# Minibinder variants against a Bacteroidia sigma factor

The target was a sigma-70 family RNA polymerase sigma factor from Bacteroidia.

Target sequence: MKSNKNEFLKLLTAYQGIIHKVNRIYFRSEADREDNFQETVYQLWRSFPALQNKEKPASWIYTVAINTSISKVRKDSRIEFRDSPPDGEPVDPWEQQEQDENWQRLVNALQKLNEIDKSIMLLYMEDYSYEEIAGIVGISSSAVGVKIHRLKGQLQKQFKK

Starting binder sequence: MKEKILKESKEYLKKYLNPENEGFGKRAVRVVARMEGVKLPREEVEELAEIVVEEVKKEKAEQ

Predicted complex (target, then binder):
Amino acid sequence: MKSNKNEFLKLLTAYQGIIHKVNRIYFRSEADREDNFQETVYQLWRSFPALQNKEKPASWIYTVAINTSISKVRKDSRIEFRDSPPDGEPVDPWEQQEQDENWQRLVNALQKLNEIDKSIMLLYMEDYSYEEIAGIVGISSSAVGVKIHRLKGQLQKQFKK
Amino acid sequence: MKEKILKESKEYLKKYLNPENEGFGKRAVRVVARMEGVKLPREEVEELAEIVVEEVKKEKAEQ
């Protein structure tokens, strides 16, 4: 019998880039991102037995990572007690995709948005449909469309500067 | 519990990660510990990660 743990670790290694992408939008410090990564792994592990489509886990990982991140932001108003390790280690495999200068500019712009708007724009840029986004964030598809229209205008102003 | 975390972190680091990046040792320990429902203090993560990385590097150098 295959170990559920090994299957999870294989999936995590292949898809953890989603978690890092979400973490950079929600958390500026590396210490906060590492803490949220650990919590996201825990929530993914707990829900892994119920995952219905192991061939397409991306939506599930986005959902868990976004919900975990929002919970941490709302609960963790004080972060002053953490050490932030120096950022000087070689790039690990799951961070290589996140070093693009255009991605860093997008992350900076998204970080200024509220928690829900961050999720909407992130998912939109990952080519999720309005209906899929609505299901993940818990609002109507028409509300998603209205918010995306407004948010695109806001982001265009930031990119021009 | 430390022994289980060390053993499984070594396997994770060797099989799916890169032991030449020192950050992966800490991540392997944190992932394995958290899957066991344990949240280790930073100092303990660093201690265990050093052991894990050293042992994996030693095993690779002997091959």
């Amino acid at each position: 019998m295959k170990s559920n743990k090994n299957e999870f670790l294989k999936l995590l290694t292949a898809y953890q880039g989603i978690i890092h992408k979400v973490n950079r939008i929600y958390f500026r410090s590396e210490a906060d991102r590492e803490d949220n990564f650990q919590e996201t792994v825990y929530q993914l592990w707990r829900s892994f037995p119920a995952l219905q489509n192991k061939e397409k886990p991306a939506s599930w990982i986005y959902t868990v990572a976004i919900n975990t991140s929002i919970s941490k932001v709302r609960k963790d108003s004080r972060i002053e007690f953490r050490d932030s390790p120096p950022d000087g280690e070689p790039v690990d495999p799951w961070e290589q995709q996140e070093q693009d200068e255009n991605w860093q500019r997008l992350v900076n712009a998204l970080q200024k948005l509220n928690e829900i708007d961050k999720s909407i724009m992130l998912l939109y840029m990952e080519d999720y449909s309005y209906e899929e986004i609505a299901g993940i964030v818990g609002i109507s598809s028409s509300a998603v469309g209205v918010k995306i229209h407004r948010l695109k205008g806001q982001l265009q102003k930031q990119f021009k500067k | 519990m430390k022994e289980k975390i060390l053993k499984e972190s070594k396997e994770y680091l060797k099989k799916y990660l890169n032991p030449e990046n020192e950050g992966f040792g800490k991540r392997a320990v944190r992932v394995v510990a958290r899957m066991e429902g344990v949240k280790l203090p930073r100092e303990e993560v660093e201690e265990l990660a050093e052991i894990v990385v050293e042992e994996v590097k030693k095993e690779k150098a002997e091959q």

All structures and binding outcomes described here were predicted by computation rather than measured.

## Binder helices 1 and 2 and their adjoining loops

The binder replacement G37W was expected to weaken the complex relative to the starting design. G37 lay in the loop after helix 2 and only grazed target Y42. The variant could not be placed reliably on the target, so its contacts were unknown. The loop may have needed the flexibility of glycine or lacked room for an indole ring.

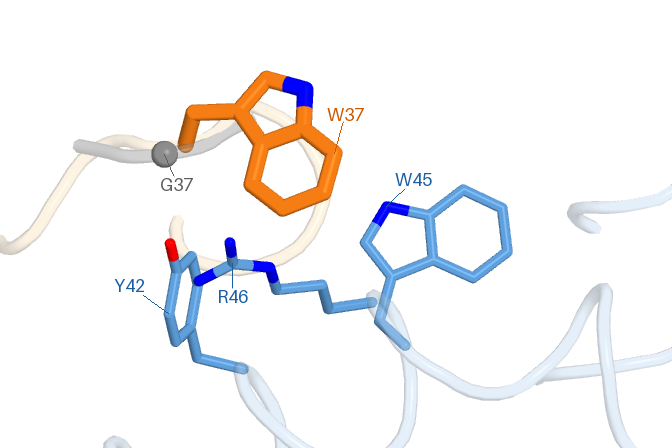
Binder G37W near target Y42, W45 and R46, with the old side chain in gray, the new one in orange and target residues in blue. Only one of the repeated predictions is pictured each time, with dashes for its possible hydrogen bonds; a bond that most other predictions lack is treated as absent in the text.

Evaluation of K4D+M35S suggested poorer predicted binding. Binder K4, in helix 1, had sat near the like charge of target K5. Binder M35, in helix 2, had nestled against target K5, F8, L9 and W45, with a backbone hydrogen bond to W45. No dependable bound structure emerged. Losing the methionine's packing plausibly outweighed any relief of charge repulsion, although neither replacement was tested alone.

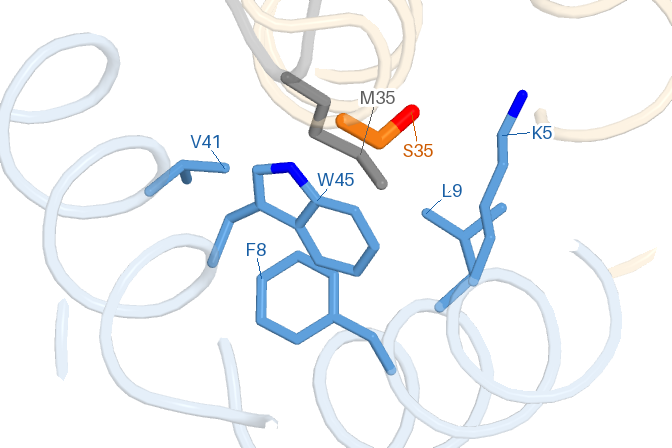
Binder M35S among target K5, F8, L9, V41 and W45.

The model estimated that Y12F+L17W diminished binding. Binder Y12, in helix 1, had rested on target L9, and L17, in the following loop, on target W94. The pair removed a hydroxyl at one position and added bulk at the other. The variant's placement was too uncertain to show which change mattered.

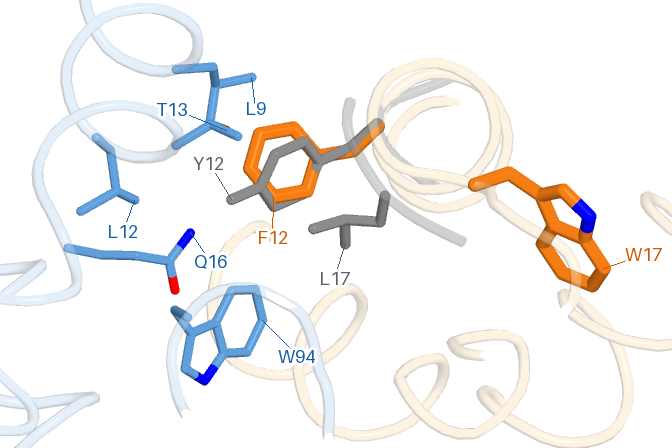
Binder Y12F+L17W laid onto the earlier design's pose, beside target L9, T13 and W94.

In the R34W variant, predicted binding was weaker than in the running best, which remained the starting design. Binder R34, in helix 2, had lain against target Q38 and Y42 and formed a salt bridge with E39. Tryptophan could not supply that charge, a possible reason for the loss, but no reliable complex was available to check this.

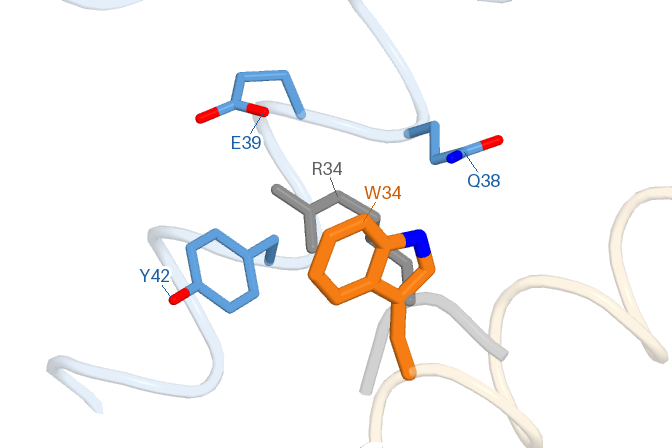
Binder R34W beside target Q38, E39 and Y42.

## The target surface around E34 and Q38

For variant R30M, predicted affinity increased greatly, and it became the running best. Both arginine and methionine at this helix 2 position packed against target Q38, while binder K26 gained a salt bridge with target E34. These modest changes did not fully explain so large a gain. An uncharged, flexible side chain may have been easier to bury here, and may have let K26 approach E34 without a competing positive charge.

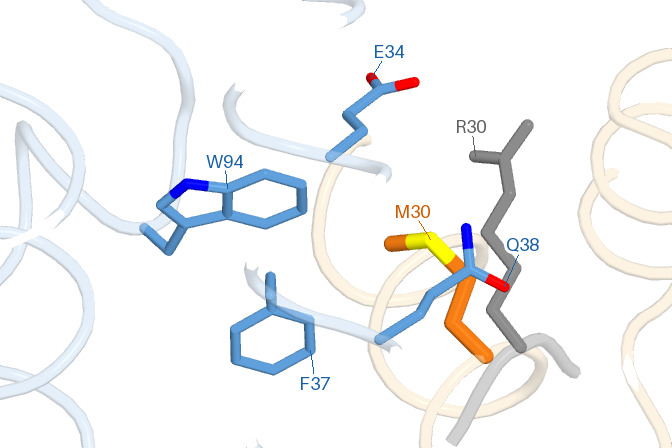
Binder R30M with target E34, F37, Q38 and W94.

R42F, added to the R30M design, was expected to weaken the complex and was not kept. Binder R42, in helix 3, had formed a salt bridge with target E34, whereas phenylalanine only leaned against that residue. Binder N21 gained contact with target P93. An aromatic ring was probably a poor substitute for a positive charge beside this acidic surface.

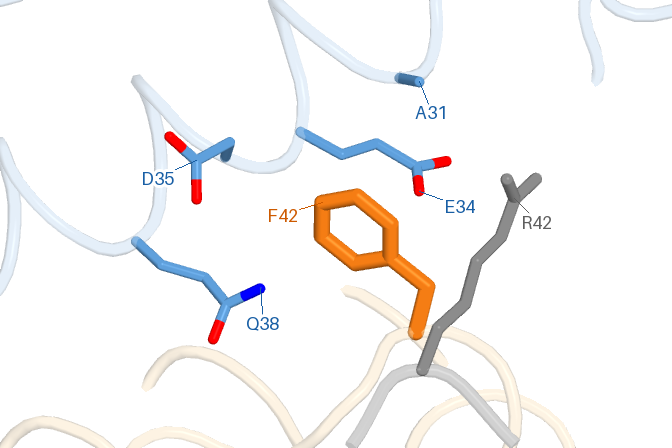
Binder R42F facing target A31, E34, D35 and Q38.

Evaluation of R34Q+R42E suggested far poorer predicted binding. The two binder arginines had paired with target E39 and E34, respectively, and the variant had no trustworthy bound arrangement. Neutralizing one charge and reversing the other likely spoiled the match to the acidic target helix, though the cost could not be divided between the replacements.

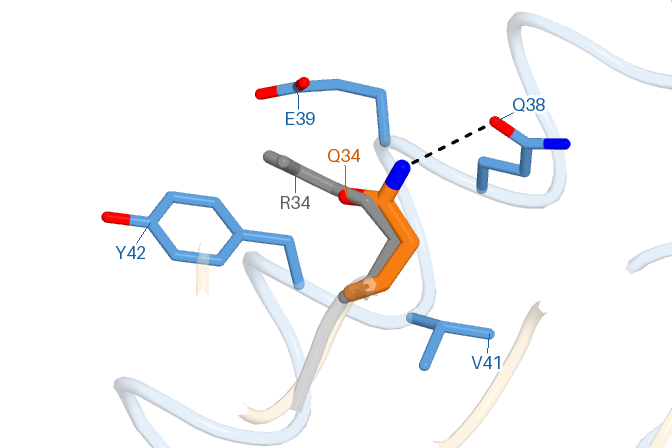
Binder R34Q beside target Q38, E39, V41 and Y42.

## The target's P93 loop and N-terminal helix

The model estimated that G23I boosted binding, and it joined R30M in the running best. Binder G23, early in helix 2, had made no consistent target contact, while isoleucine reached target P93. Binder F24 also gained packing with target W94, binder R42 with target A31, and binder R34 formed a hydrogen bond to the target Q38 backbone. Binder R27 lost a hydrogen bond to target Q16. The added nonpolar surface, and perhaps a steadier helix without glycine, could account for the improvement.

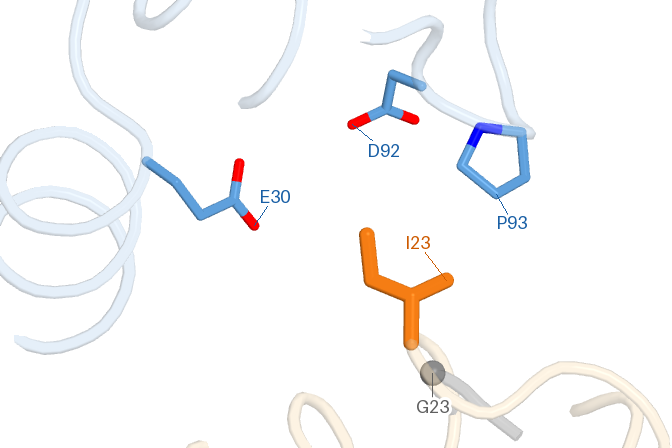
Binder G23I near target E30, D92 and P93.

In the Y16F variant, modelled binding was about as strong as in the running best, which was retained. Either ring at this helix 1 position lay across target L9, K10 and T13, suggesting that the hydroxyl contributed little. A new salt bridge between binder R42 and target E30 brought no evident benefit.

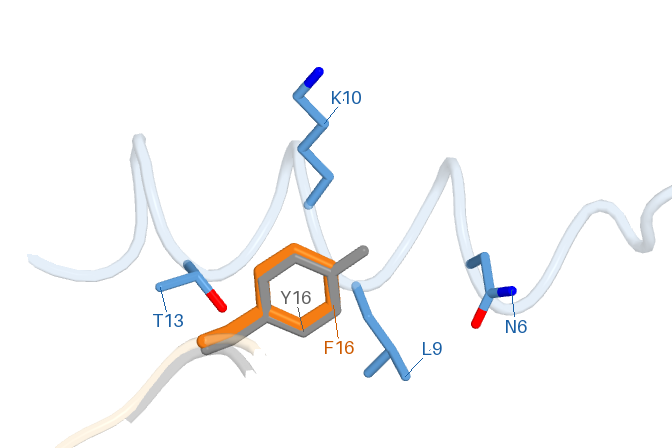
Binder Y16F against target N6, L9, K10 and T13.

For variant E36S, predicted affinity roughly matched the running best, and the replacement was not adopted. Binder E36, at the end of helix 2, had formed a salt bridge with target K5, whereas serine made no persistent contact. Binder R42 again paired with target E30. The bridge to K5 appeared dispensable, perhaps because water competes well for exposed charges.

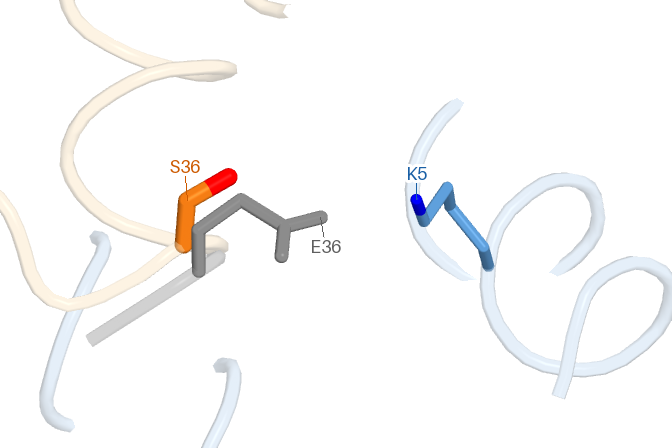
Binder E36S near target K5.

E8D was expected to leave the strength of the complex essentially unchanged and was not carried forward. Shortening this helix 1 side chain removed its salt bridge with target K5, and the pairing of binder R42 with target E30 appeared once more. As with E36S, an individual bridge to K5 seemed either minor or readily compensated.

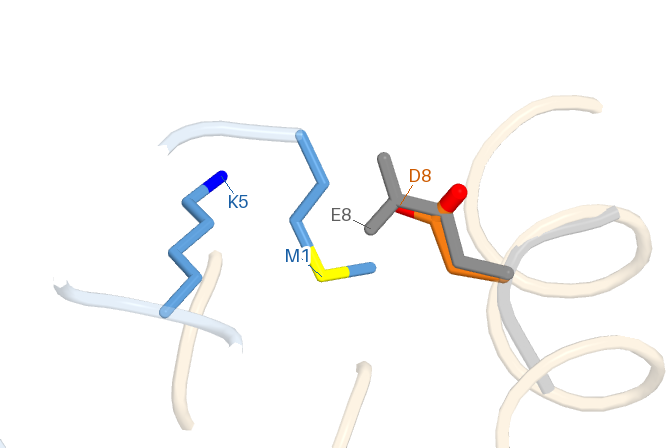
Binder E8D near target M1 and K5.

## The contact face of binder helix 2

Evaluation of R34K suggested far poorer predicted binding. Lysine preserved the packing against target Q38 and Y42 but lost the salt bridge to E39 and the hydrogen bond to the Q38 backbone. Binder K39 also lost its bridge to target D35. Positive charge alone was apparently insufficient, possibly because lysine lacks the reach and hydrogen-bonding geometry of arginine's guanidinium group.

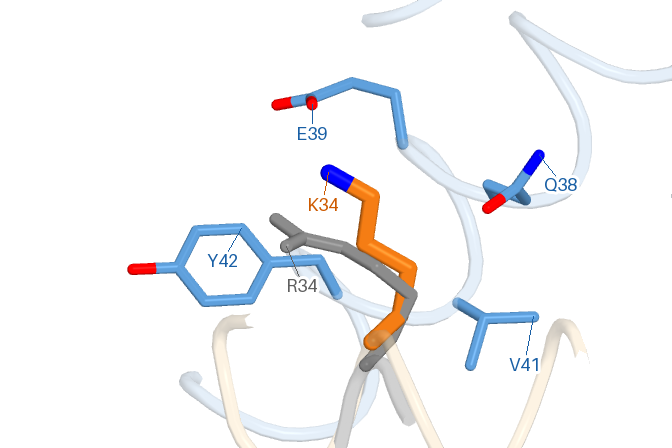
Binder R34K beside target Q38, E39, V41 and Y42.

The model estimated that M35Y diminished binding, so methionine stayed. Tyrosine kept the contacts with target K5, F8, L9 and W45, including the backbone hydrogen bond. Elsewhere, binder R34 gained packing with target V41, binder L40 a backbone hydrogen bond to target Q38, and binder R42 a bridge to target E30. The contacts did not explain the decline. A rigid ring may have fitted this largely hydrophobic site less comfortably than a pliable methionine.

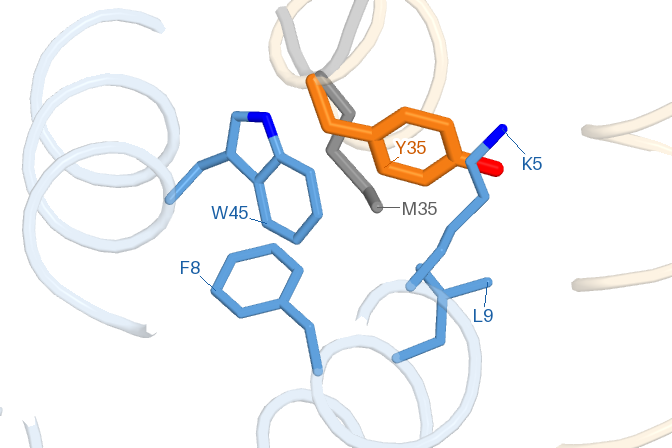
Binder M35Y among target K5, F8, L9 and W45.

In the E22P+R27M variant, predicted binding was stronger than in the running best, and both replacements were carried forward. Binder position 22 had no lasting target contact before or after. Binder R27 had packed against target H20, F37 and W94, with a hydrogen bond to H20 and a salt bridge to D92. Methionine kept F37 and W94 and exchanged the other partners for L12 and Q16.

The neighboring contacts also shifted. Binder I23 moved from target P93 to W94, and binder F24 from target W94 to Q96. Binder L17 gained contact with target T13, while binder M30 lost contact with target E34. Methionine may have suited the nonpolar patch better, and proline may have stabilized the start of helix 2, but their contributions were not separated.

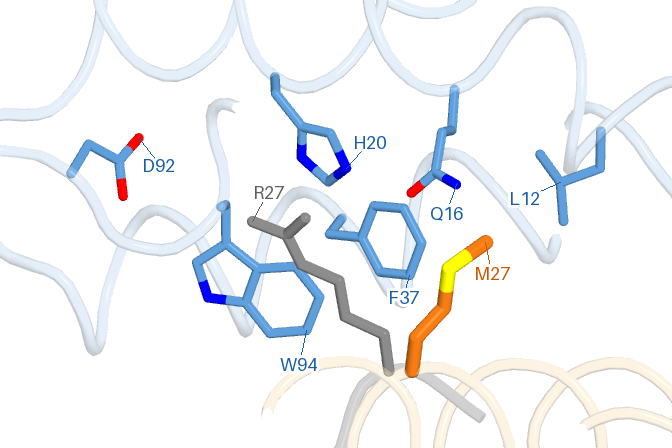
Binder R27M with target L12, Q16, H20, F37, D92 and W94.

## The binder's flanks and the target Q38 site

For variant L40Y, computed affinity was about level with the running best, which stayed in place. Binder L40, in the loop before helix 3, had only brushed target Q38, and tyrosine found no regular partner. The larger side chain apparently added no useful interface.

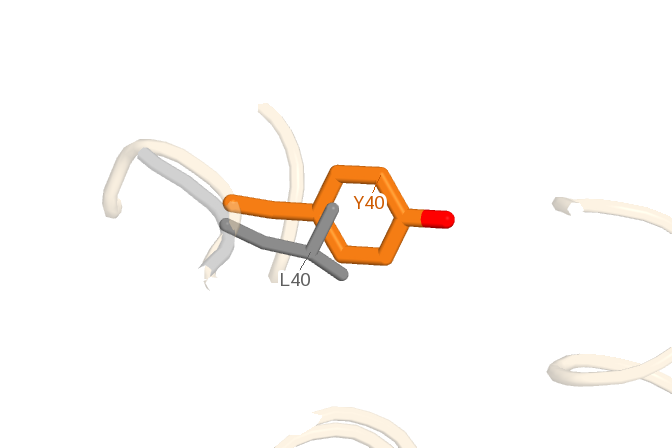
Binder L40Y, with no target residue close enough to be drawn.

K7R was expected to leave the complex about as stable as before and was not retained. Neither residue at this helix 1 position engaged the target consistently, and the charge was conserved. Binder F24 lost its contact with target Q96 at no apparent cost.

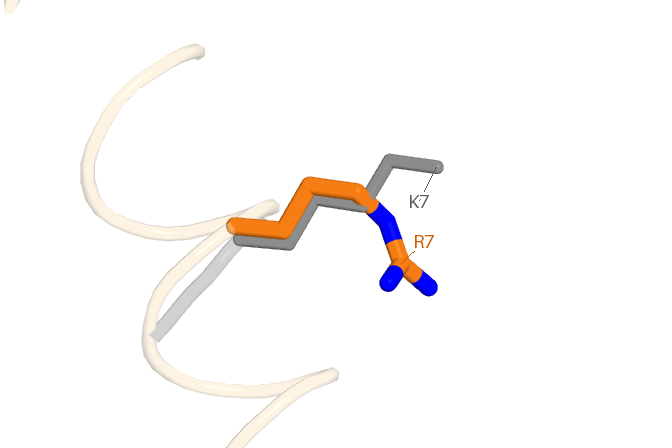
Binder K7R, with no target residue within drawing range.

Evaluation of K57L suggested essentially unchanged predicted binding, and lysine was kept. Neither side chain at this helix 3 position maintained contact with the target. The added hydrophobic surface presumably had nothing on the target to pack against.

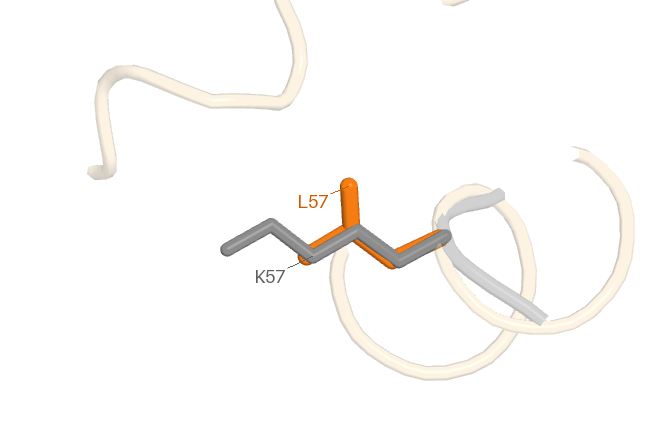
Binder K57L, with no target residue near enough to show.

The model estimated that R34K, now tested in the design carrying E22P+R27M, greatly diminished binding. This time lysine retained the salt bridge with target E39 as well as the packing against Q38 and Y42, and binder R42 gained a bridge to target D35. Both lysine variants, however, lacked the hydrogen bond to the target Q38 backbone and the bridge from binder K39 to target D35. Those shared losses offered a more consistent explanation than the E39 bridge alone.

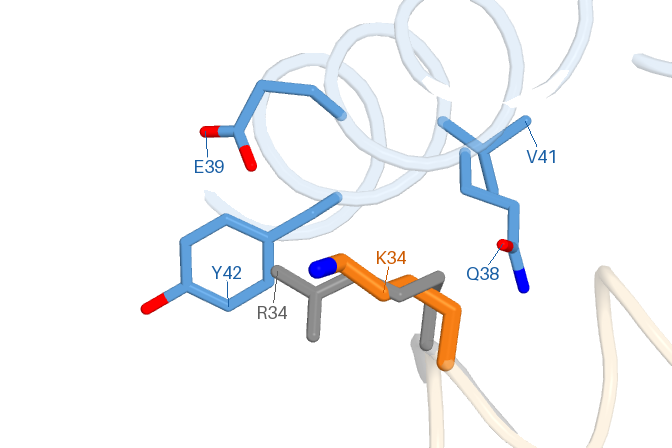
Binder R34K with target Q38, E39, V41 and Y42.

## The interface as a whole

The best design overall carried E22P+G23I+R27M+R30M. It was predicted to bind far better than the starting design, and its interface was modelled with confidence.

Final binder sequence: MKEKILKESKEYLKKYLNPENPIFGKMAVMVVARMEGVKLPREEVEELAEIVVEEVKKEKAEQ

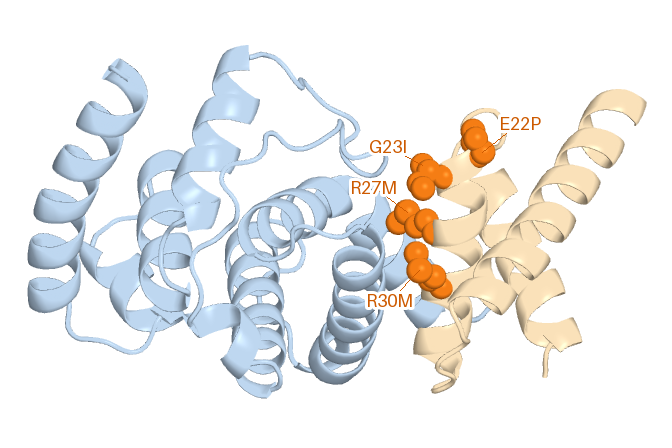
The final complex, with the target in pale blue, the binder in pale orange and side chains that differ from the start as orange spheres.

The predictions favored a binder whose helix 2 presented a largely nonpolar face to target L12, F37, V41 and W94, formed by I23, M27, M30 and V31. Methionine at 30 and isoleucine at 23 were each supported by a single replacement, whereas methionine at 27 was supported only together with proline at 22. V31 was never varied. At binder position 35, beside target F8, L9 and W45, methionine was preferred to tyrosine, and a paired variant containing serine also fared worse.

Along the target's acidic helix, the predictions favored specific positive side chains. Arginine at binder position 34 was the clearest preference, reaching both target E39 and the Q38 backbone, and every variant that replaced it lost predicted affinity. Arginine was also preferred at 42, near target E34, while binder K26 and K39 paired with target E34 and D35. In helix 1, either tyrosine or phenylalanine served at 16. The individual bridges from binder positions 8 and 36 to target K5 appeared optional, and the replacements at 7, 40 and 57 made little difference.

The predictions argued against tryptophan at binder position 37, the Y12F+L17W pair, and removing the positive charge at 42. Above all, they favored keeping the nonpolar face of helix 2 together with R34, for which even lysine was a poor substitute.